Designing a minibinder against a DUF4174 domain-containing protein

The target is a DUF4174 domain-containing protein from Sphingomonas sp. AX6.

Target sequence: MVASLLPAALVLAAPQASAPVDAMRWEERVLLVFAPKERNAALSKQRKIVGSDGDGFRDRQLRIVEVVGESVSGARDYAPRLRQRYRIANDEFAAVLVGKDGTVKLRANRPIDTTQLFTTIDAMPMRQREMAAN

Starting binder: DEEFFEALEQLAEDMIAESPENDNQPVPYMKRKLAEEGAEHGSPELGRLLAREAEEGKIETARDLLRRLRELRREERRA

Structure prediction before any mutation:
């Protein structure tokens, strides 16, 4: 009984971090950010872009999953598996937007800004229904 | 049960619109979602029935789900 109160508070942040990317299909949109190492200029830029409008990401149910070296944050998943699935080499930066249907909507070898991300997402049928329901 | 049917039919229609050629649903997701929506909309037995049919392979796509919801809704209206 006590566990139900703590999981509810953690559900907004922790349970989605405890799932693989495939389990996010139909639940949320995903921005995958691949980099070979923490000290990567494009990774730093992408993090700054993400931080510049956190509410915009939240409003669109857009989760950030980072794959840096062998580390994965934002999902319980494995770096080699994600790189193989999305065809990203170990030594490259990539940003990949995955829609709620699980398909790739954007792929870039440089950071994607919020204008491109949000314009792409806001054209999707489920997003348009979400906005109309508000 | 009408609230459940309206909500789930709308969900299925939204999925079809989002990905018309890829409306296939993973069985674990479908089972969880149908049970959750059943409980949320006061129709837990319908949610469990549909979750079981998804596990049995009778409901594989959003189109399958929409068809089945409409069948059950018609059967309820006749009863």
């Amino acid at each position: 009984m006590v566990a139900s109160l703590l999981p509810a508070a953690l559900v907004l942040a922790a349970p989605q971090a405890s799932a693989p990317v495939d389990a996010m299909r139909w639940e949320e949109r995903v921005l995958l950010v691949f980099a070979p190492k923490e000290r990567n200029a494009a990774l730093s830029k992408q993090r700054k872009i993400v931080g510049s409008d956190g509410d915009g990401f939240r409003d669109r149910q857009l989760r950030i999953v980072e794959v840096v070296g062998e580390s994965v944050s934002g999902a319980r998943d494995y770096a080699p598996r994600l790189r193989q699935r999305y065809r990203i080499a170990n030594d490259e930066f990539a940003a990949v937007l995955v829609g709620k249907d699980g398909t790739v909507k954007l792929r870039a070898n440089r950071p994607i800004d919020t204008t491109q991300l949000f314009t792409t997402i806001d054209a999707m049928p489920m997003r348009q229904r979400e906005m109309a329901a508000n | 049960d009408e609230e459940f049917f309206e909500a789930l039919e709308q969900l299925a229609e939204d999925m079809i619109a989002e990905s018309p050629e890829n409306d296939n649903q993973p069985v674990p997701y479908m089972k969880r979602k149908l049970a959750e929506e059943g409980a949320e909309h006061g129709s837990p037995e319908l949610g469990r029935l549909l979750a079981r049919e998804a596990e049995e392979g009778k409901i594989e796509t959003a189109r399958d789900l929409l068809r089945r919801l409409r069948e059950l809704r018609r059967e309820e209206r006749r009863a």

All structures and binding effects here are computed, not measured.

How is predicted binding affected by Ala17→Leu/Glu18→Met/Gln25→Met in the starting binder, the initial baseline?

Result: Negatively, and by a lot. The mutant has no reliable bound position. In the baseline's first helix, Ala17 rests against target Pro125, while Glu18 lies along target Trp26 and Met126 and hydrogen-bonds to the Met126 backbone. Gln25, in the following loop, hydrogen-bonds to Trp26. Methionine is a poor substitute for either polar group, and leucine may crowd Pro125, but the effects cannot be separated.

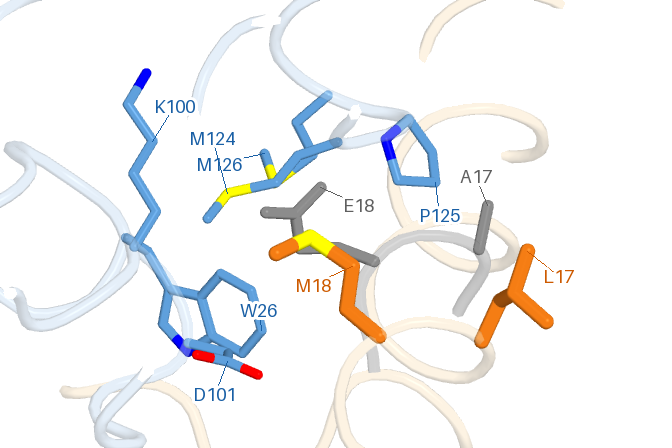
Glu18→Met and Ala17→Leu near target Trp26, Pro125 and Met126, with old side chains gray, new ones orange and target residues blue. The close-ups each come from a single predicted structure, whose polar contacts are dashed; the description keeps to bonds found in a majority of the models.

After Ala7→Ser in the first helix, how well is the binder expected to bind?

Result: Probably better than before. Neither alanine nor serine keeps a consistent contact with the target here, so the contacts do not explain the gain. Ser7 joins the baseline.

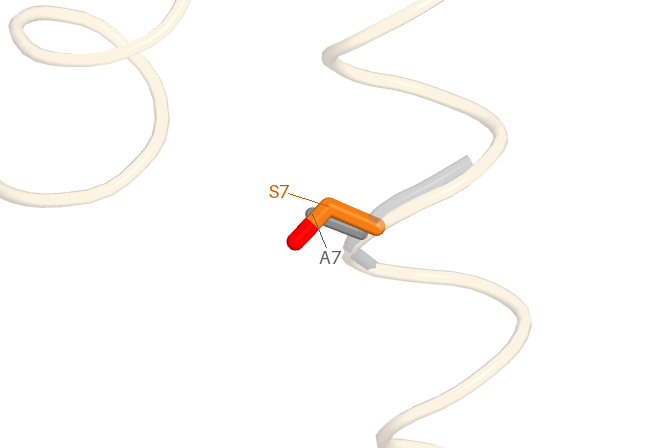
Ala7→Ser, with no target residue near enough to draw.

Does Ala12→Leu/Pro26→Ala/Arg32→Lys strengthen or weaken the modelled complex?

Result: Weakens it greatly. No dependable binding mode emerges. In the baseline, Ala12 is off the interface, loop residue Pro26 leans on target Arg25, and Arg32 in the second helix forms a salt bridge with target Glu27. A looser loop, lysine's shorter reach or the added bulk of leucine could each contribute.

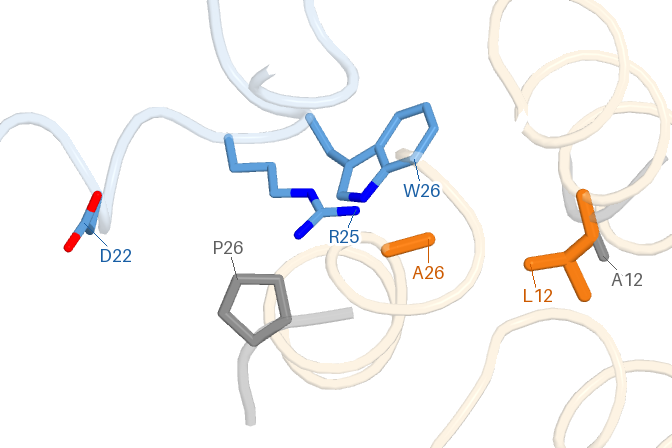
Pro26→Ala and Ala12→Leu, overlaid on the earlier design's pose, with target Asp22, Arg25 and Trp26.

How is predicted binding affected by Glu18→Asp in the first helix?

Result: Very negatively. This replacement alone leaves the binder's placement uncertain. Aspartate keeps the charge but is one methylene shorter, which suggests that Glu18 needs its full length to lie against target Trp26 and reach the backbone of target Met126.

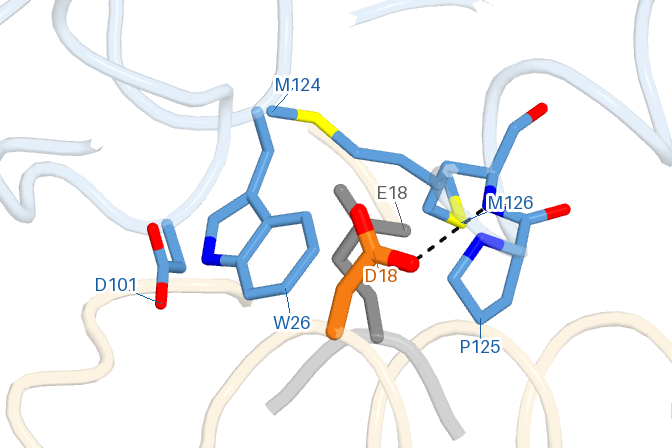
Glu18→Asp among target Trp26, Asp101, Pro125 and Met126.

After Asn24→Glu in the loop, how well is the binder expected to bind?

Result: Probably less well than before. Both residues use their backbone to hydrogen-bond with target Arg25 and Trp26, so the contacts offer no explanation. Asparagine readily adopts unusual backbone angles and may suit this loop better.

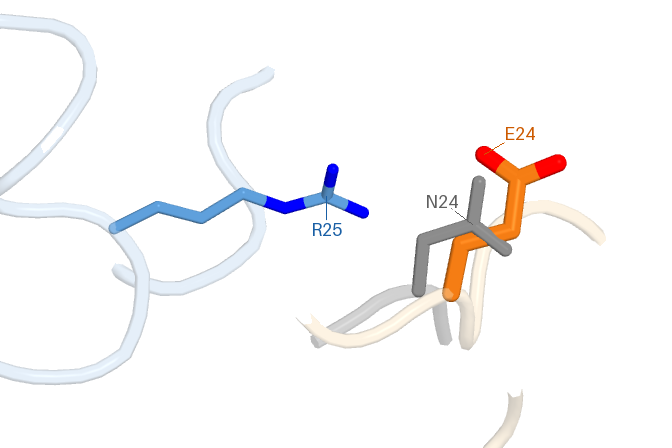
Asn24→Glu beside target Arg25.

Does Ser19→Ala, at the start of the loop, strengthen or weaken the modelled complex?

Result: Weakens it. The serine hydroxyl hydrogen-bonds to target Asp101. Alanine still touches Asp101 and also meets target Trp26, but a methyl group is probably a poorer neighbour for a carboxylate.

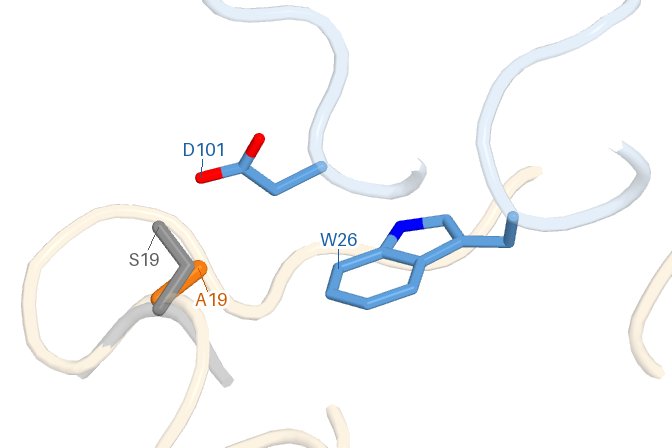
Ser19→Ala near target Trp26 and Asp101.

After these replacements in the loop and second helix, Asn22→Asp/Asp23→Glu/Arg32→Val, how is predicted binding affected?

Result: Very negatively. Asn22's hydrogen bonds to target Arg25 disappear, as do Asp23's faint contact with target Trp26 and Arg32's salt bridge with target Glu27. The backbone of binder Asn24 also lets go of Trp26. Valine cannot pair with a charge, but with the loop disturbed too, no single replacement can be blamed.

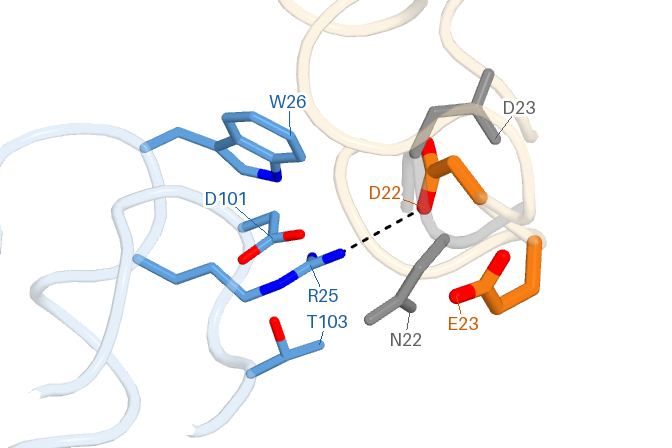
Asn22→Asp and Asp23→Glu with target Arg25, Trp26, Asp101 and Thr103.

After Gln25→Pro in the loop, how well is the binder expected to bind?

Result: Probably better than before. Proline sits against target Trp26, as glutamine does, and its rigid, nonpolar ring suits an aromatic surface. The first helix also seems to settle differently: Ser7 now hydrogen-bonds to target Arg129, and Leu11 meets target Met126 and Arg129. These gains may outweigh the loss of Asp14's packing against Arg129 and of Asn24's backbone bond to Trp26. Pro25 is carried forward.

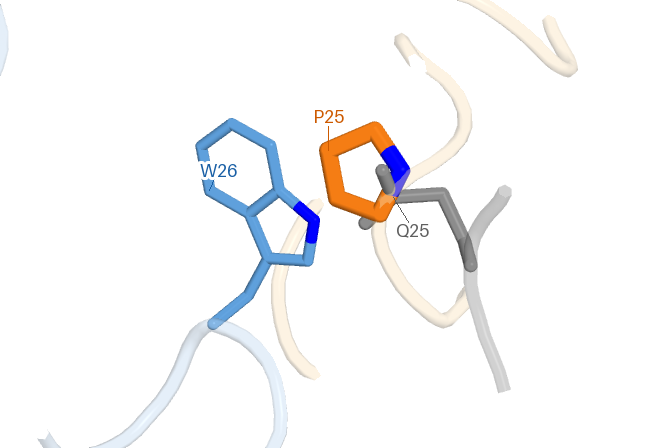
Gln25→Pro beside target Trp26.

Does Glu18→Ile/Ser19→Glu/Pro25→Gly strengthen or weaken the modelled complex?

Result: Weakens it greatly. The mutant cannot be placed on the target with any certainty. All three original residues touch target Trp26. Isoleucine cannot make Glu18's hydrogen bond to the target Met126 backbone, Glu19 would bring a negative charge toward target Asp101, and glycine removes the proline ring. Any of these may matter.

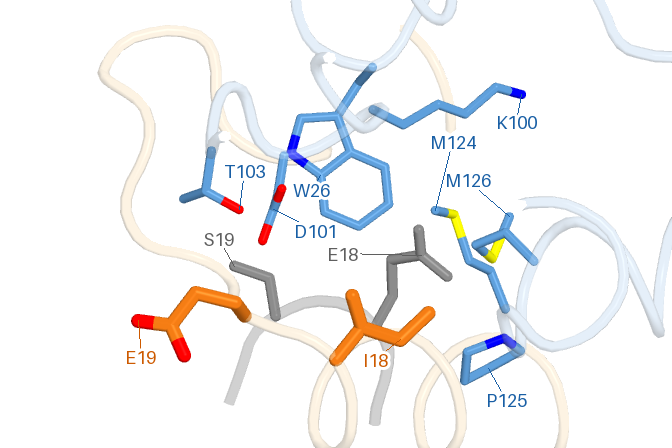
Glu18→Ile and Ser19→Glu, overlaid on the earlier design's pose, near target Trp26, Asp101 and Met126.

How is predicted binding affected by Pro25→Gly alone?

Result: Negatively. Glycine only grazes target Trp26, and binder Pro26 loses its contact with that ring. Ser7's hydrogen bond to target Arg129 and Leu11's contact with target Met126 also go. Asp14 settles back against Arg129, and the backbones of Asn22 and Asn24 regain bonds to target Arg25 and Trp26, apparently without making up the loss. In this setting, proline's surface or stiffness seems to help.

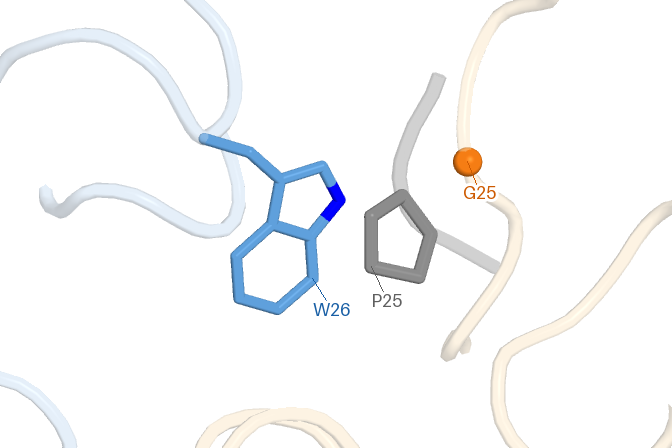
Pro25→Gly beside target Trp26.

After Glu6→Arg/Asp14→Ala/Pro25→Gly, spanning the first helix and loop, how well is the binder expected to bind?

Result: Probably better than before. Asp14 gives up its salt bridge with target Arg129, but Ala14 nestles against Pro125, Met126 and Arg129. Binder Glu18 now touches target Pro125 and Asp101, despite sharing the latter's charge, while Ser19 loses its hydrogen bond to Asp101. Position 6 stays off the interface, Gly25 only brushes target Trp26, and binder Pro26 leaves that ring.

Because Pro25→Gly alone is unfavorable, the gain presumably involves one or both of the other replacements. A closer fit around the small, nonpolar Ala14 is plausible, though no mutant isolates it. All three enter the baseline.

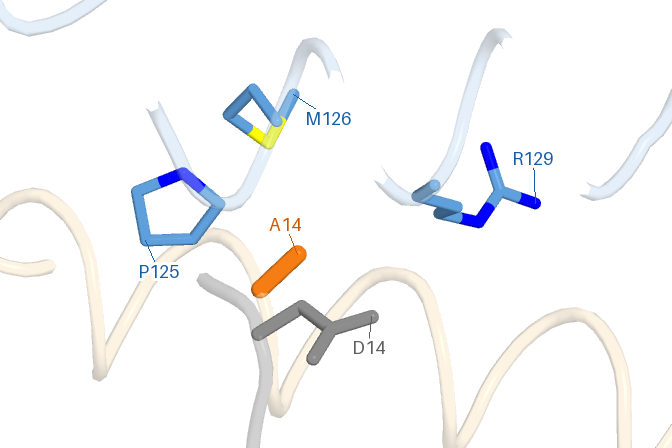
Asp14→Ala with target Pro125, Met126 and Arg129.

Does Asn22→Asp/Tyr29→Asn/Glu37→Trp, in the loop and second helix, strengthen or weaken the modelled complex?

Result: Weakens it greatly. Tyr29 lies against target Trp26 and Glu27, whereas the smaller asparagine only skims target Ala23 and Glu27. Trp37 cannot keep Glu37's salt bridge with target Arg129, and position 22 loses its backbone bond to target Arg25. Binder residues 26 to 28 find new contacts with Arg25 and Trp26, but Ser7, Ala14 and Ser19 lose some of theirs, suggesting that the whole binder shifts.

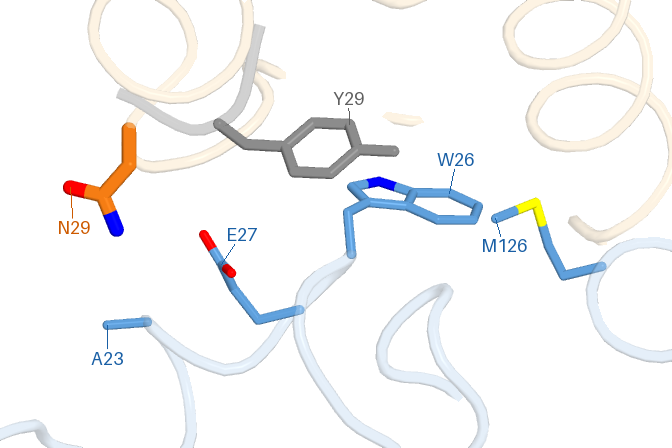
Tyr29→Asn near target Ala23, Trp26, Glu27 and Met126.

How is predicted binding affected by Asn24→Pro in the loop?

Result: Negatively. The backbone hydrogen bonds from position 24 to target Arg25 and Trp26 vanish, along with Asn22's bond to Arg25. Proline lacks an amide hydrogen and restricts the backbone, so it probably reshapes the loop. Binder Asp23 gains a salt bridge with Arg25 and binder Pro26 meets Trp26, apparently too little to compensate.

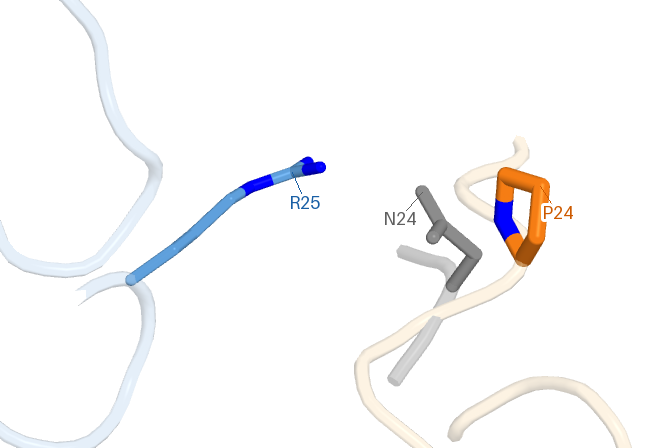
Asn24→Pro beside target Arg25.

After Pro28→Ala in the second helix, how well is the binder expected to bind?

Result: Probably less well than before. Neither residue stays in touch with the target, so any effect is likely indirect. Proline often suits the start of a helix and may help position the neighbouring Tyr29.

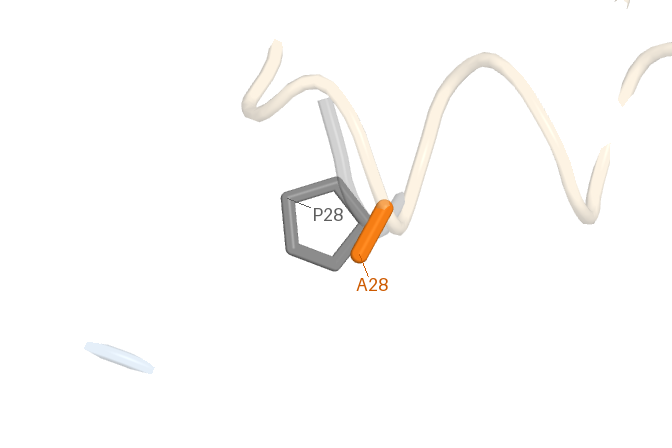
Pro28→Ala, with no target residue within drawing range.

Does Glu36→Ile in the second helix strengthen or weaken the modelled complex?

Result: Weakens it greatly. Neither side chain makes a lasting target contact, and the size of the loss is unexplained. A branched, nonpolar residue may suit this part of the helix less well than glutamate.

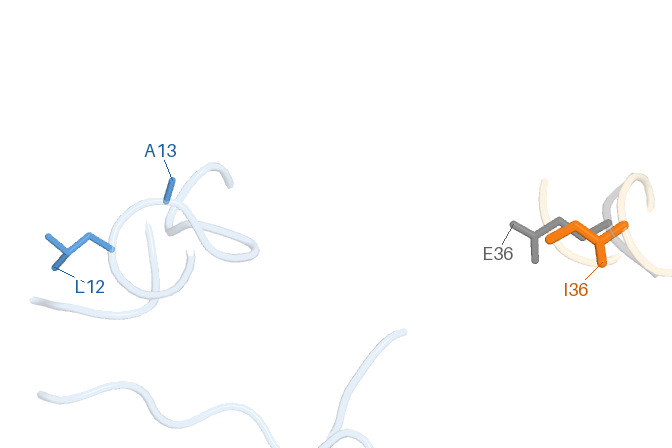
Glu36→Ile with target Leu12 and Ala13.

How is predicted binding affected by Ser7→Arg/Glu36→Asp/Glu37→Leu, spread over the first two helices?

Result: Very negatively. Ser7 hydrogen-bonds to target Arg129 through both side chain and backbone, while Arg7 makes only glancing contact with target Arg129 and Ala133. Leu37 gives up the salt bridge with Arg129, and position 36 remains off the interface. Ala14 and Glu18 also leave target Pro125, and Asn22 releases target Arg25. Removing Arg129's polar partners while adding a positive charge nearby is a plausible cause, though the replacements are not tested separately.

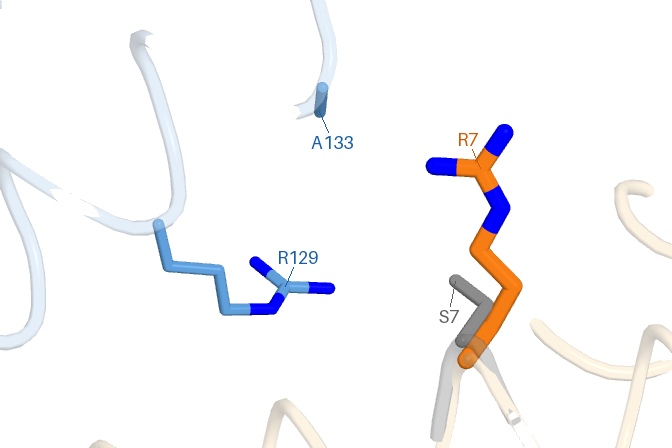
Ser7→Arg near target Arg129 and Ala133.

After Met15→Ala in the first helix, how well is the binder expected to bind?

Result: Probably much less well than before. Met15 spans target Trp26 and Met126, but alanine reaches only Trp26. Leu11 also loses Met126, Glu18 loses its packing against target Asp101, and Asn22 loses its bond to target Arg25. The long, flexible methionine appears to fill the hydrophobic centre of the interface and steady the contacts around it.

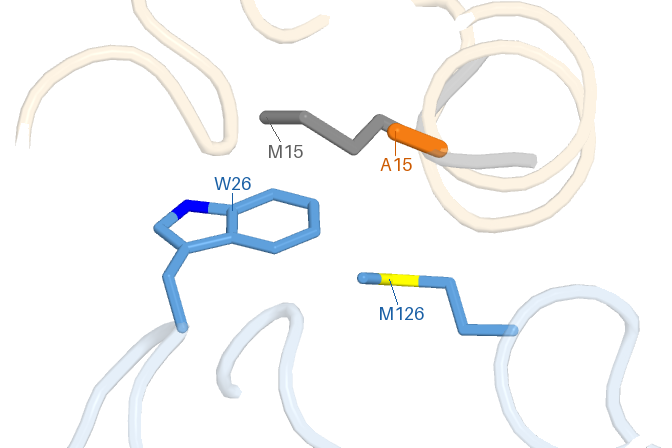
Met15→Ala with target Trp26 and Met126.

Does Leu11→Tyr in the first helix strengthen or weaken the modelled complex?

Result: Weakens it greatly. Tyrosine keeps leucine's contacts with target Met126 and Arg129, and both it and binder Tyr29 gain hydrogen bonds to the target Trp26 backbone. However, Ala14 leaves target Pro125 and Asn22 releases target Arg25. The larger ring may push the helix out of position, at a cost the new bonds do not repay.

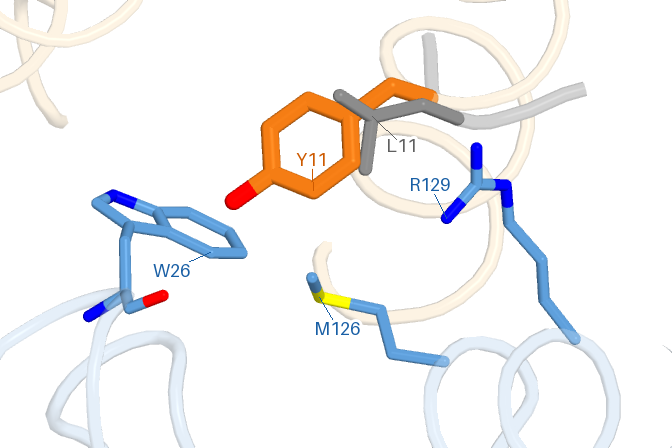
Leu11→Tyr among target Trp26, Met126 and Arg129.

How is predicted binding affected by Ala14→Gln/Asn22→His/Glu36→Asp, in the first helix, loop and second helix?

Result: Very negatively. Gln14 touches target Pro125 and Arg129 but loses Met126. His22 rests against target Thr103 instead of bonding to Arg25, and Asp36 stays off the interface. Binder Asn24 also loses its bond to Arg25, while Ser19 trades contact with target Trp26 for a hydrogen bond to Asp101. Crowding at position 14 or a displaced loop could be responsible, and a contribution from Asp36 cannot be excluded.

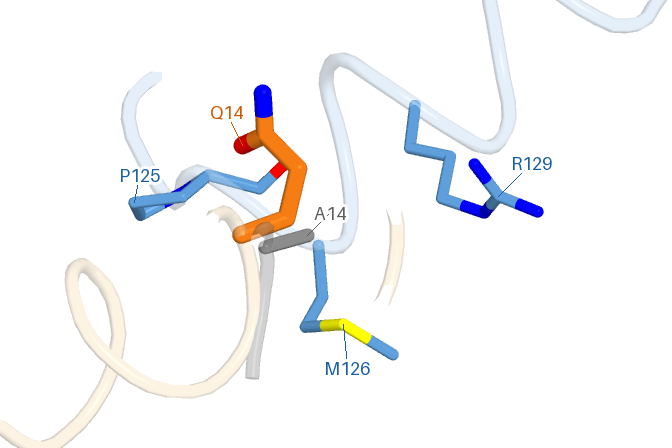
Ala14→Gln with target Pro125, Met126 and Arg129.

The best design overall carries Glu6→Arg/Ala7→Ser/Asp14→Ala/Gln25→Gly relative to the start. It is predicted to bind far better than the starting binder, with a confidently modelled interface.

Final binder: DEEFFRSLEQLAEAMIAESPENDNGPVPYMKRKLAEEGAEHGSPELGRLLAREAEEGKIETARDLLRRLRELRREERRA

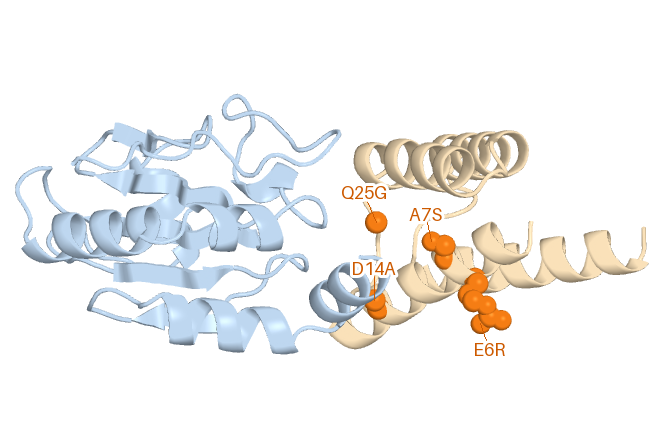
The final complex, with the target pale blue, the binder pale orange and side chains that differ from the start as orange spheres.

The predictions favor a first helix fitted closely to target Trp26, Pro125, Met126 and Arg129. On the binder, that means a long hydrophobic side chain at Met15, a medium aliphatic one at Leu11, and a full-length Glu18 reaching the Met126 backbone. Small residues at 14 and 17 appear to suit Pro125, although both are changed only alongside other replacements.

Around this centre, the favored design offers Ser7 and Glu37 to target Arg129, Arg32 to target Glu27, and the aromatic Tyr29 to target Trp26 and Glu27. The evidence for positions 29, 32 and 37 likewise comes from combined replacements. The loop places Ser19 beside target Asp101 and presents the backbones of Asn22 and Asn24 to target Arg25, with Asn24 also bonding to Trp26. Position 25 is less settled: proline is favored in single replacements, yet the best design has glycine.

The predictions argue against shortening binder Met15 or Glu18, putting a bulky aromatic at 11, or replacing Ser19 with alanine or Asn24 with glutamate or proline. They also favor keeping Pro28 and Glu36, even though neither holds a contact with the target.